# Nanobody design review: a Hyphomicrobiales toxin

Target, a toxin from Hyphomicrobiales: MRNFFLSIDAETDIQDIYIFSEEKWGEQQAQTYVYDLYEAFNTIGDNPRMGRLRRELGDGIRSLPHGSHVVFFMEWQGETAIMRVLHKSRDYEELFETYNPAPSIKSSKYGK

Starting nanobody, numbered sequentially rather than by an antibody scheme: QLQLVESGGGLVQPGGSLRLSCEASGSISGIKVMAWYRQAPGKQRELVAWIDRLDVKIYADSVKGRFTISRDNAKNTVYLQMNSLRPEDTAIYYCAANDNYNLRGADHWGKGTPVTVSS

Here is the predicted structure of the unmutated complex.
């Protein structure tokens, strides 16, 4: 049974993280980092109310730091959607000012 | 419907090598993960190697350094190169696929290919 899923935007974020990490630190470090991210997603899915509620970013958005990144997630129809995985240095208020997660979530769930 | 067909199993001596193949056909566009599991008699099925569409690879500790998972997208095929085989690697090897990036279990299973490592 699934306890989380990735939005299309989150998949792109993870792919970008993997490519950058592989170029900078090598394949083993990149694989380890992304493996640990997937385990963090499992933990979030098991405890969907963990992390920090980010009302300033939008209804129901939560965040949890992980390494150099922050995982953004929300509940979607009884499941946990991983919305974005963004670097700690990003300006989240600016980024989320115009961000609507629904298309990315719907494409992931229904556009398989 | 998605179908997974394993091949390449057989009898091999300790220290030998085998290459397993798993060809995916049918509804393959939604697959996020391909993996190899194995089940020895009297034991639970366990993950051996796992690869996602982002090319992240995960191995069981017992096979690290000896087994390599790889993918040929043109052939919709995933391989497991098994080197330095040991009697403890004797099992039925199953190809598996997931429609998400979850590390737990699988949505689709092949029928399995037997591998025996024995003198």
């Amino acid at each position: 049974m699934r306890n989380f899923f990735l939005s299309i935007d989150a998949e792109t974020d993870i792919q970008d993280i993997y490519i950058f990490s592989e170029e900078k630190w090598g394949e083993q470090q990149a694989q380890t980092y992304v493996y640990d991210l997937y385990e963090a997603f499992n933990t979030i899915g098991d405890n969907p109310r963990m992390g920090r509620l980010r009302r300033e970013l939008g209804d129901g958005i939560r965040s949890l730091p992980h390494g150099s990144h922050v995982v953004f997630f929300m509940e979607w129809q009884g499941e946990t959607a991983i919305m974005r995985v963004l670097h700690k240095s990003r300006d989240y208020e600016e980024l989320f000012e115009t961000y609507n997660p629904a298309p990315s979530i719907k494409s992931s769930k229904y556009g398989k | 419907q998605l179908q997974l067909v394993e091949s390449g199993g057989g009898l091999v001596q300790p220290g030998g090598s085998l290459r397993l193949s798993c060809e995916a056909s049918g509804s393959i566009s939604g697959i996020k993960v391909m993996a190899w599991y194995r089940q020895a008699p009297g034991k639970q099925r366990e993950l051996v190697a796992w690869i996602d569409r982002l090319d992240v690879k995960i191995y069981a500790d017992s096979v690290k350094g000896r087994f390599t998972i790889s993918r040929d997208n043109a052939k919709n095929t995933v391989y497991l190169q098994m080197n330095s085989l040991r009697p403890e690697d004797t099992a039925i090897y199953y190809c598996a696929a997931n429609d998400n990036y979850n590390l737990r279990g699988a949505d689709h299973w092949g029928k399995g290919t037997p591998v025996t490592v024995s003198s």

All structures and outcomes described here were predicted by a model, and none was measured in an experiment.

## Trial 1: Tyr101→Leu

Replacing the binder's Tyr101, in CDR3, with leucine gave a large predicted loss against the starting design. The tyrosine had rested against the target's Leu6, Glu11 and Tyr38 and formed a hydrogen bond with Glu11. Leucine lacks both the ring and the hydroxyl, which may have mattered in this background, but the variant could not be placed reliably enough to read its contacts. The starting design remained the current lead.

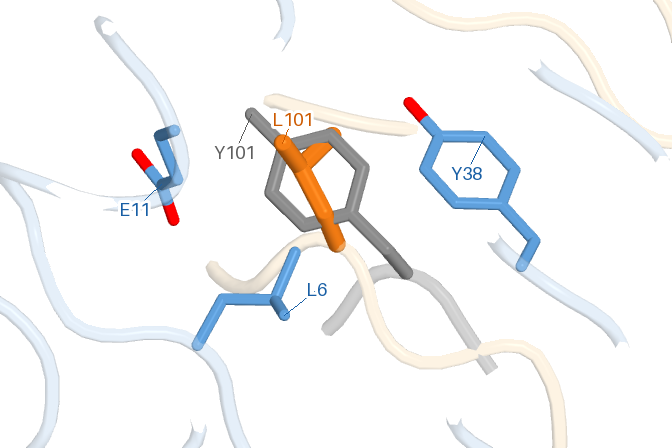
Tyr101→Leu, with the old side chain in gray, the new one in orange, and target residues Leu6, Glu11 and Tyr38 in blue. Only one of the repeated predictions is pictured each time, with dashes for its possible hydrogen bonds; only those that persist from model to model count as bonds in the text.

## Trial 2: Asp55→Ile

Asp55→Ile, in CDR2, left predicted binding about the same. The aspartate had only grazed the target's Tyr18 and Gln31, whereas isoleucine lay against Tyr18 and Ile19 and made a backbone hydrogen bond to Gln15. Nearby, the binder's Leu54 and Val56 lost their respective contacts with target Ile14 and Val34. The loop seemed to trade one set of nonpolar contacts for another, and the replacement was not kept.

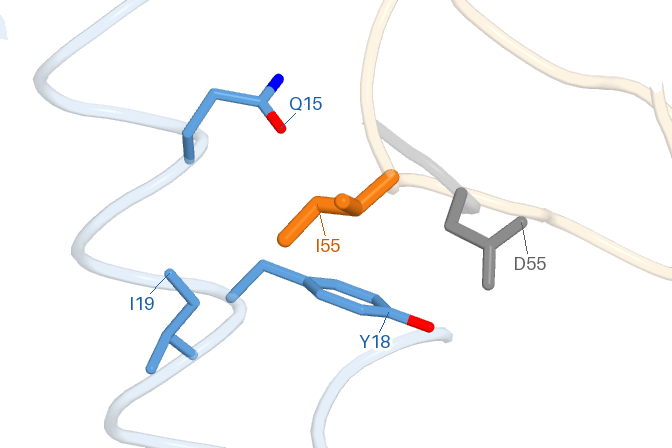
Asp55→Ile beside target residues Gln15, Tyr18 and Ile19.

## Trial 3: Lys32→Arg + Val56→Ile

Lys32→Arg in CDR1 and Val56→Ile in CDR2 together performed on a par with the current lead in silico. Arginine preserved the salt bridge to target Glu11 and added a hydrogen bond to the backbone of target Ser108. Isoleucine touched the target's Tyr18 and Val34 as valine had, while binder Asn102 lost its hydrogen bond to target Asn3. Both replacements conserved the original chemistry, and neither was carried forward.

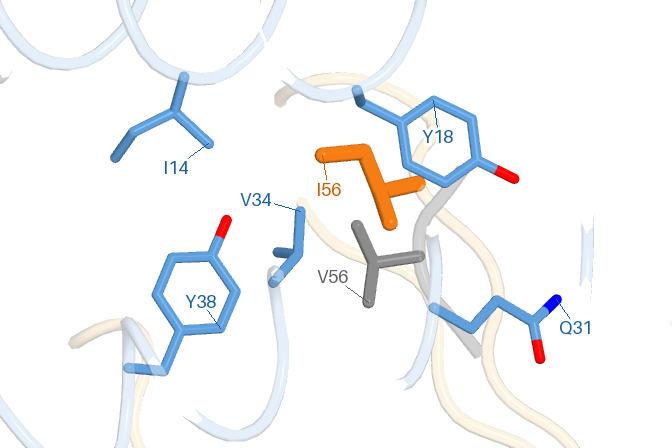
Val56→Ile among target residues Ile14, Tyr18, Gln31, Val34 and Tyr38.

## Trial 4: Leu54→Phe

With Leu54→Phe in CDR2, predicted affinity was essentially unchanged. Leucine had contacted both Ile14 and Gln15 on a target helix, and the larger ring retained only Gln15. The binder's framework residue Lys64 gained a hydrogen bond to target Thr32, while its Asp52 lost one to target Tyr38. Extra bulk offered no evident advantage, so the current lead stood.

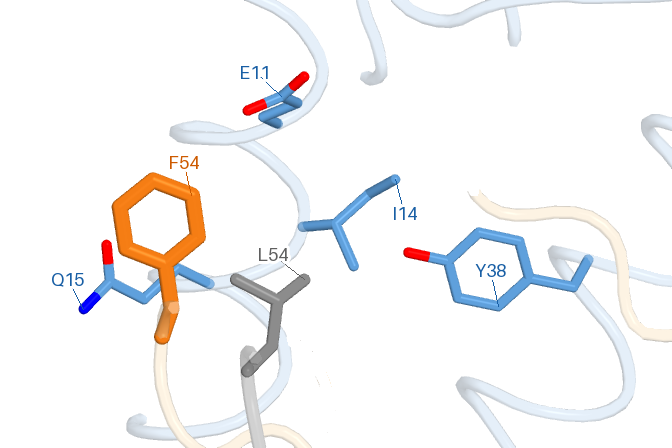
Leu54→Phe with target residues Glu11, Ile14, Gln15 and Tyr38.

## Trial 5: Lys32→Asn + Val56→His

The pair Lys32→Asn + Val56→His underperformed in silico and was dropped. Neutral asparagine gave up the salt bridge to target Glu11 and only brushed Lys112. Histidine sat against the target's Ile14 and Tyr18, where valine had met Tyr18 and Val34, and binder Leu54 lost contact with Ile14. Either the missing charge or a polar ring in a largely nonpolar patch could have been responsible; the trial did not separate them.

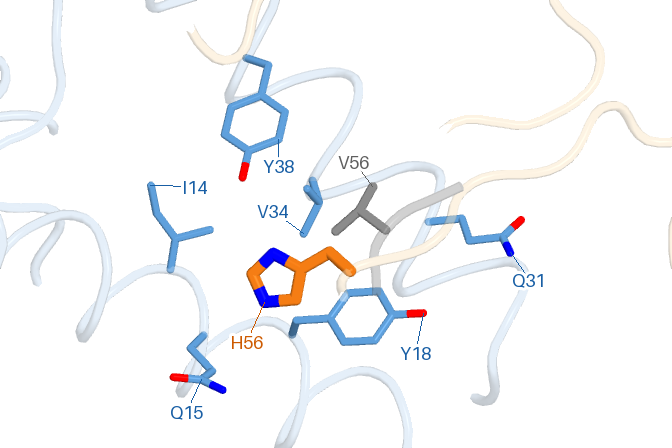
Val56→His surrounded by target residues including Ile14, Tyr18 and Val34.

## Trial 6: Ser29→Phe + Asp52→Val

Predicted binding was weaker with Ser29→Phe in CDR1 and Asp52→Val in CDR2. Serine had made no consistent contact, and phenylalanine reached Tyr110 and Gly111 near the target's C-terminus. Valine could not reproduce the aspartate's hydrogen bond to target Tyr38 and scarcely met that residue. Elsewhere, the binder gained backbone hydrogen bonds to the target's Gln15 and Gln31 but lost packing against Ile14, Val34 and Glu39. That exchange may have been unfavorable, though neither replacement could be blamed alone. Both were set aside.

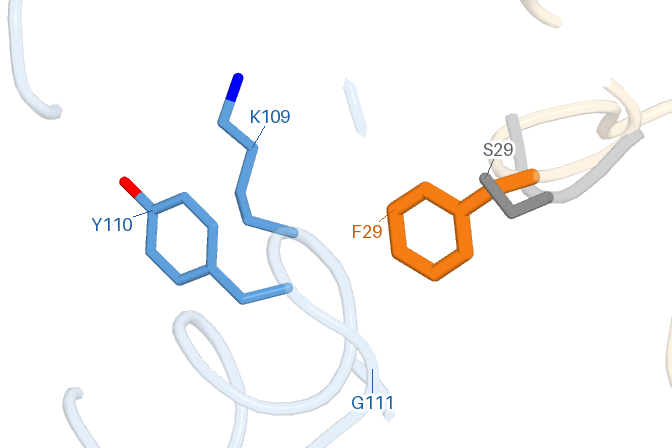
Ser29→Phe near target residues Lys109, Tyr110 and Gly111, with the old binder laid onto the new pose.

## Trial 7: Gly30→Ala + Arg104→Tyr

Gly30→Ala + Arg104→Tyr was about level with the current lead by the score. Position 30, in CDR1, had no lasting contact with the target in either form. In CDR3, arginine had only skimmed the target's Glu39 and Asn42, while tyrosine leaned on both and hydrogen-bonded to Glu39. The added contacts brought no predicted benefit, and the pair was not adopted.

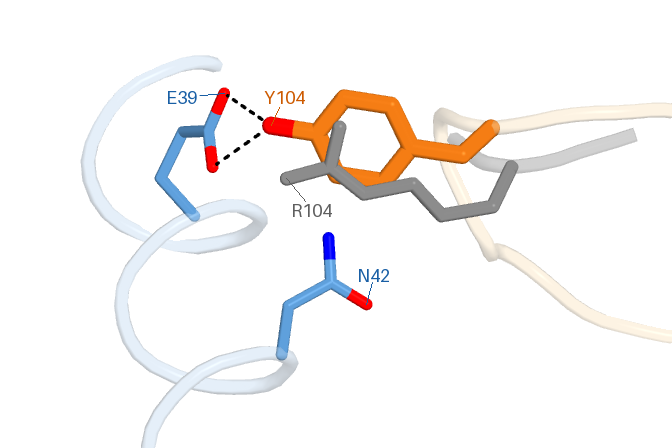
Arg104→Tyr next to target residues Glu39 and Asn42.

## Trial 8: Arg53→Phe + Tyr101→Leu

Combining Arg53→Phe in CDR2 with Tyr101→Leu produced no clear change in predicted binding. Phenylalanine forfeited the arginine's salt bridge to target Glu11 and made only a glancing contact with Tyr38. Leu101 also left Glu11, settling against the target's Phe4, Leu6 and Tyr38, and the backbones of binder residues 101 and 103 formed hydrogen bonds to target Asn42.

Since Tyr101→Leu alone had caused a large predicted loss, Arg53→Phe evidently compensated for it, perhaps by letting CDR3 sit differently. The current lead was retained.

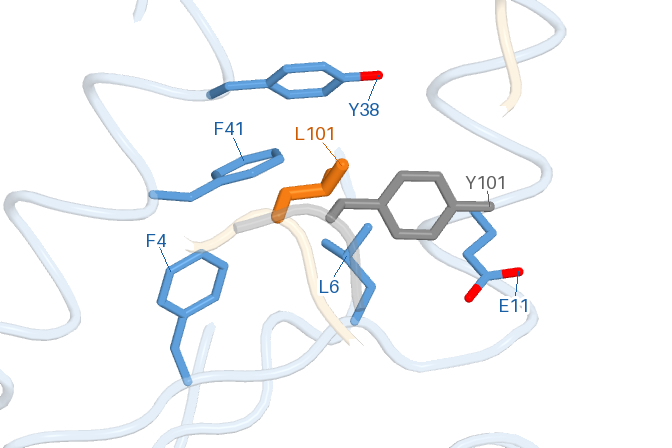
Tyr101→Leu with target residues Phe4, Leu6, Glu11, Tyr38 and Phe41.

## Trial 9: Tyr101→Phe

Tyr101→Phe was inferior by the score and was not kept. The ring still lay against the target's Leu6, Glu11 and Tyr38, but the hydrogen bond to Glu11 disappeared with the hydroxyl. This suggested that the bond was useful in the current lead's arrangement, with binder Arg53 present, even though the rearranged interface of trial 8 had managed without it.

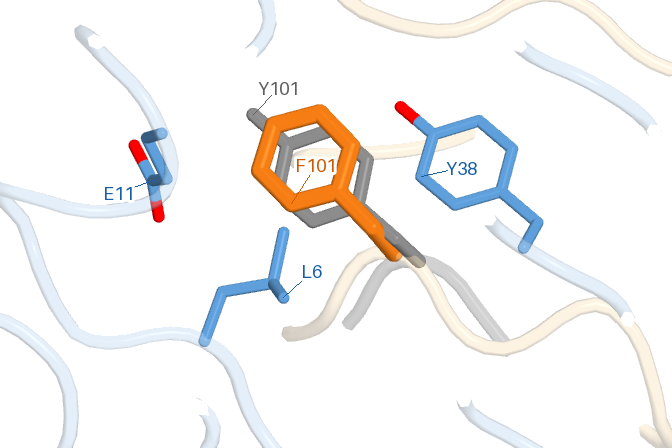
Tyr101→Phe against target residues Leu6, Glu11 and Tyr38.

## Trial 10: Leu103→Glu

The CDR3 replacement Leu103→Glu was expected to reduce affinity sharply and was discarded. Leucine had covered Tyr35, Tyr38 and Glu39 along a target helix. No dependable pose emerged for the variant, so its contacts were unknown. A plausible cause was the cost of placing a carboxylate against two aromatic rings and beside another negative charge.

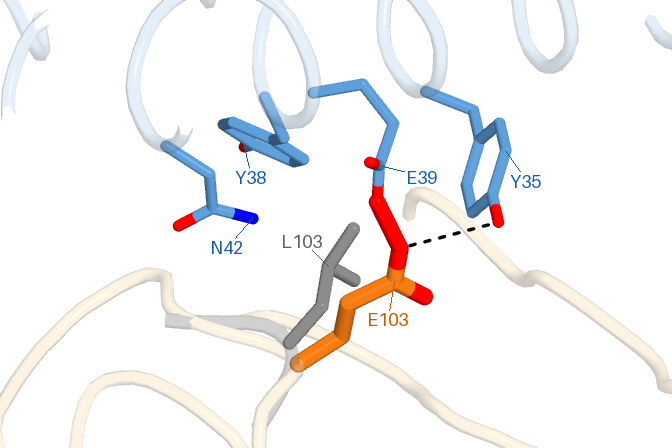
Leu103→Glu with target residues Tyr35, Tyr38, Glu39 and Asn42.

## Trial 11: Leu54→Thr

Leu54→Thr gave neither a predicted gain nor a loss. Threonine stayed against target Gln15 and made a backbone hydrogen bond to it, but did not keep leucine's contact with Ile14. Binder Lys64 gained a hydrogen bond to target Thr32, and binder Val56 lost its packing with target Val34. Together with trial 4, this suggested that position 54 tolerated quite different side chains. Leucine stayed.

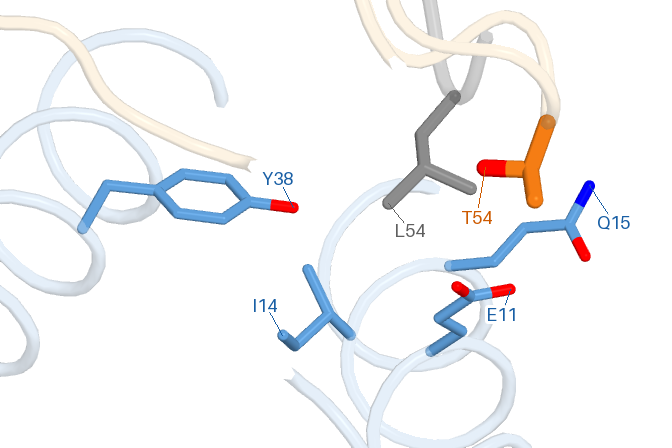
Leu54→Thr near target residues Glu11, Ile14, Gln15 and Tyr38.

## Trial 12: Lys57→Ile

Lys57→Ile, in CDR2, outperformed the current lead in silico. Lysine had made only marginal contact with the target's Glu27 and Gln31. With isoleucine, the backbone at position 57 hydrogen-bonded to Gln31, and that of binder Leu54 bonded to target Gln15, although binder Asn102 lost its bond to target Asn3. Because the new bonds came from the main chain, the benefit may have been indirect: β-branched residues favor an extended backbone, which could have helped align this segment. The variant became the current lead.

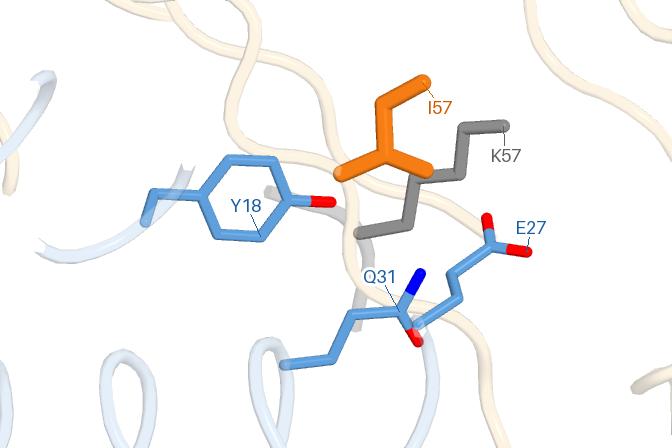
Lys57→Ile beside target residues Tyr18, Glu27 and Gln31.

## Trial 13: Lys32→Tyr

On the new lead, Lys32→Tyr weakened predicted binding and was not retained. In this background the lysine only lightly touched the target's Glu11 and Ser108, and tyrosine did the same. The contacts did not explain the result, though removing a positive charge near Glu11 might have cost some longer-range attraction.

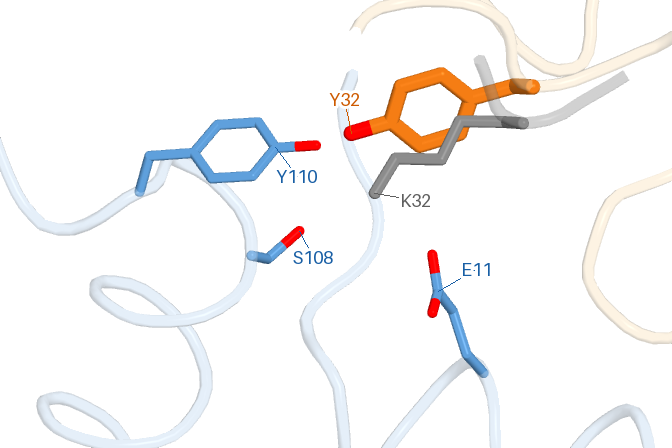
Lys32→Tyr with target residues Glu11, Ser108 and Tyr110.

## Trial 14: Asp55→Trp

A predicted loss followed Asp55→Trp. Despite its size, tryptophan had no more than the aspartate's faint contact with target Tyr18. The binder's Lys32 and Asp99 regained salt bridges to the target's Glu11 and Arg2, respectively, so the contacts gave no clear reason for the loss. Leaving a large hydrophobic ring with little to cover may have contributed. Asp55 stayed.

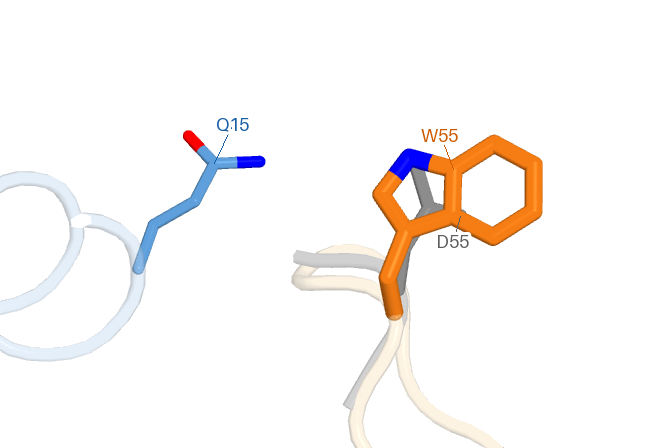
Asp55→Trp shown with target residue Gln15.

## Trial 15: Asp52→Thr

Predicted binding was stronger with Asp52→Thr. The aspartate's hydrogen bond to target Tyr38 was lost, and threonine hardly reached that ring, while the binder's Leu54 gained packing against target Gln15. The hydrogen bond was thus dispensable here. A small, neutral, polar residue may have been easier to accommodate than a charge, or may have let the loop settle closer. The current lead now carried Asp52→Thr + Lys57→Ile.

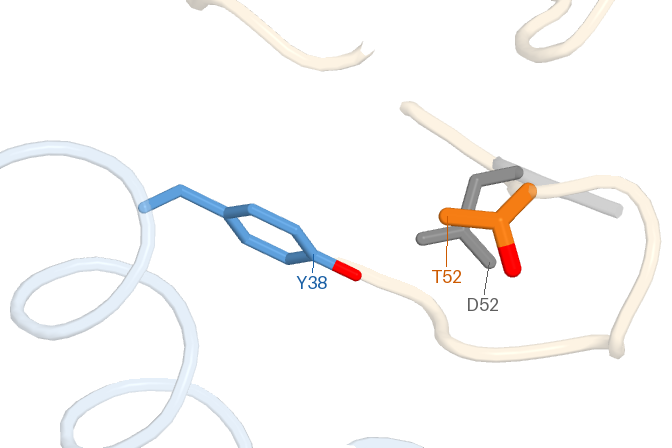
Asp52→Thr beside target residue Tyr38.

## Trial 16: Lys32→Tyr

Tried with Thr52 in place, Lys32→Tyr underperformed the current lead in silico. This time tyrosine formed a hydrogen bond to the backbone of target Ser108, where lysine had been at the fringe of Glu11 and Ser108. The repeated loss despite a new bond was consistent with a preference for positive charge at this position. Lysine was kept.

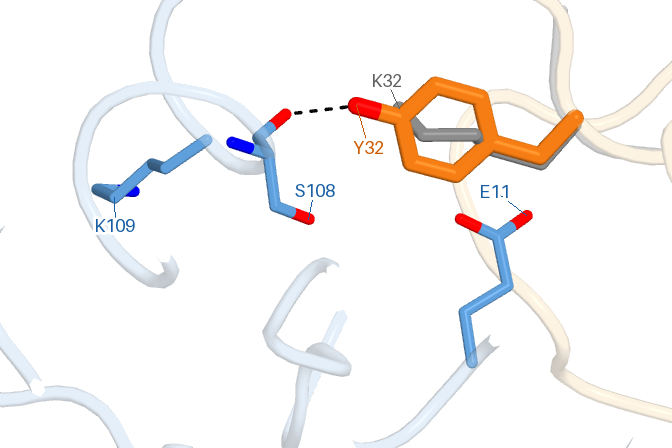
Lys32→Tyr near target residues Glu11, Ser108 and Lys109.

## Trial 17: Thr52→Leu

Thr52→Leu was far inferior by the score. Leucine pressed against target Tyr38, which threonine had only just reached, but the binder's Ile58 lost its own contact with that ring. The longer side chain may have crowded a site already served by its neighbors. Thr52 remained in the current lead.

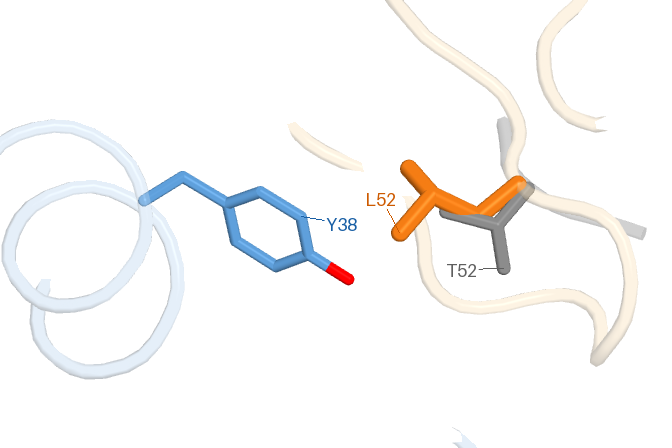
Thr52→Leu next to target residue Tyr38.

## Trial 18: Tyr59→Thr + Leu103→Ile

Tyr59→Thr in CDR2 and Leu103→Ile in CDR3 together delivered a predicted gain, and both were kept. Tyrosine had rested on target Gln31, whereas threonine hydrogen-bonded to it through both backbone and side chain. Isoleucine covered the same target residues as leucine: Tyr35, Tyr38 and Glu39. The bonds to Gln31 were the more visible change, but a better fit at position 103 was also possible, and neither replacement was tested alone.

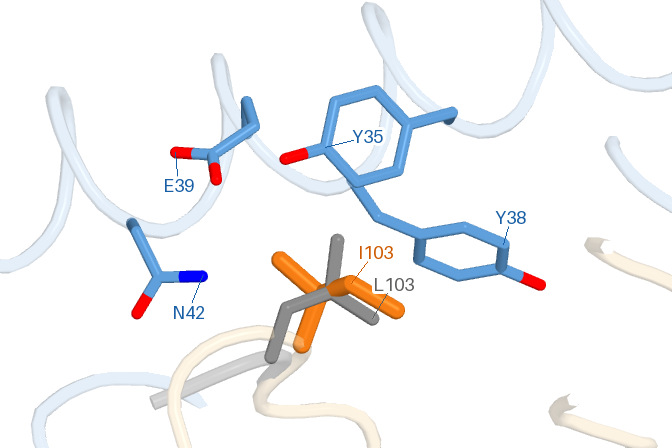
Leu103→Ile with target residues Tyr35, Tyr38, Glu39 and Asn42.

## Asp52→Thr + Lys57→Ile + Tyr59→Thr + Leu103→Ile

The best design came from trial 18 and carried these four replacements. It outperformed the starting nanobody in silico by a wide margin, and its interface was modelled with confidence.

Final sequence: QLQLVESGGGLVQPGGSLRLSCEASGSISGIKVMAWYRQAPGKQRELVAWITRLDVIITADSVKGRFTISRDNAKNTVYLQMNSLRPEDTAIYYCAANDNYNIRGADHWGKGTPVTVSS

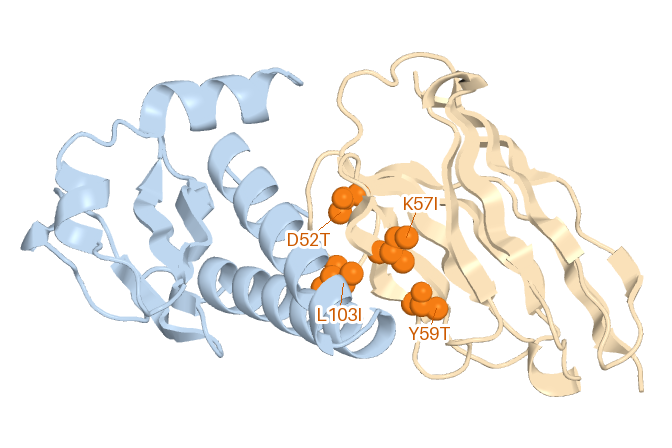
The whole final complex, with the target in pale blue, the binder in pale orange and the side chains that differ from the start as orange spheres.

## What this target wants from a binder

The predictions favored nonpolar and aromatic side chains from CDR2 and CDR3 over the target's helices. Target Tyr38 was central, contacted by the binder's Trp50, Ile58, Tyr101 and Ile103. Binder Val56 covered the adjoining target patch of Ile14, Gln15, Tyr18 and Val34. Position 103 suited leucine or isoleucine, while position 54 accepted leucine, phenylalanine or threonine.

Polar contacts surrounded this core. Target Glu11 took a salt bridge from binder Arg53 and a hydrogen bond from Tyr101, and with Arg53 present, tyrosine was preferred at 101. Near target Gln31, the favored designs had β-branched residues: Ile57 and, as part of a pair, Thr59. Position 52 did best with small, neutral threonine, and position 32 appeared to prefer a positive charge. In the final model, binder Arg104 also formed salt bridges to target Glu39 and Asp46, Asn102 bonded to target Met1 and Asn42, and Lys64 bonded to target Thr32, though no trial isolated their value.

The predictions argued most strongly against an acid at 103, leucine at 52, and leucine at 101 while Arg53 remained. They also disfavored phenylalanine at 101, tyrosine at 32 and tryptophan at 55. Newly introduced aromatic rings never produced a predicted gain, even when they added contacts; every replacement that was kept introduced a compact threonine or isoleucine.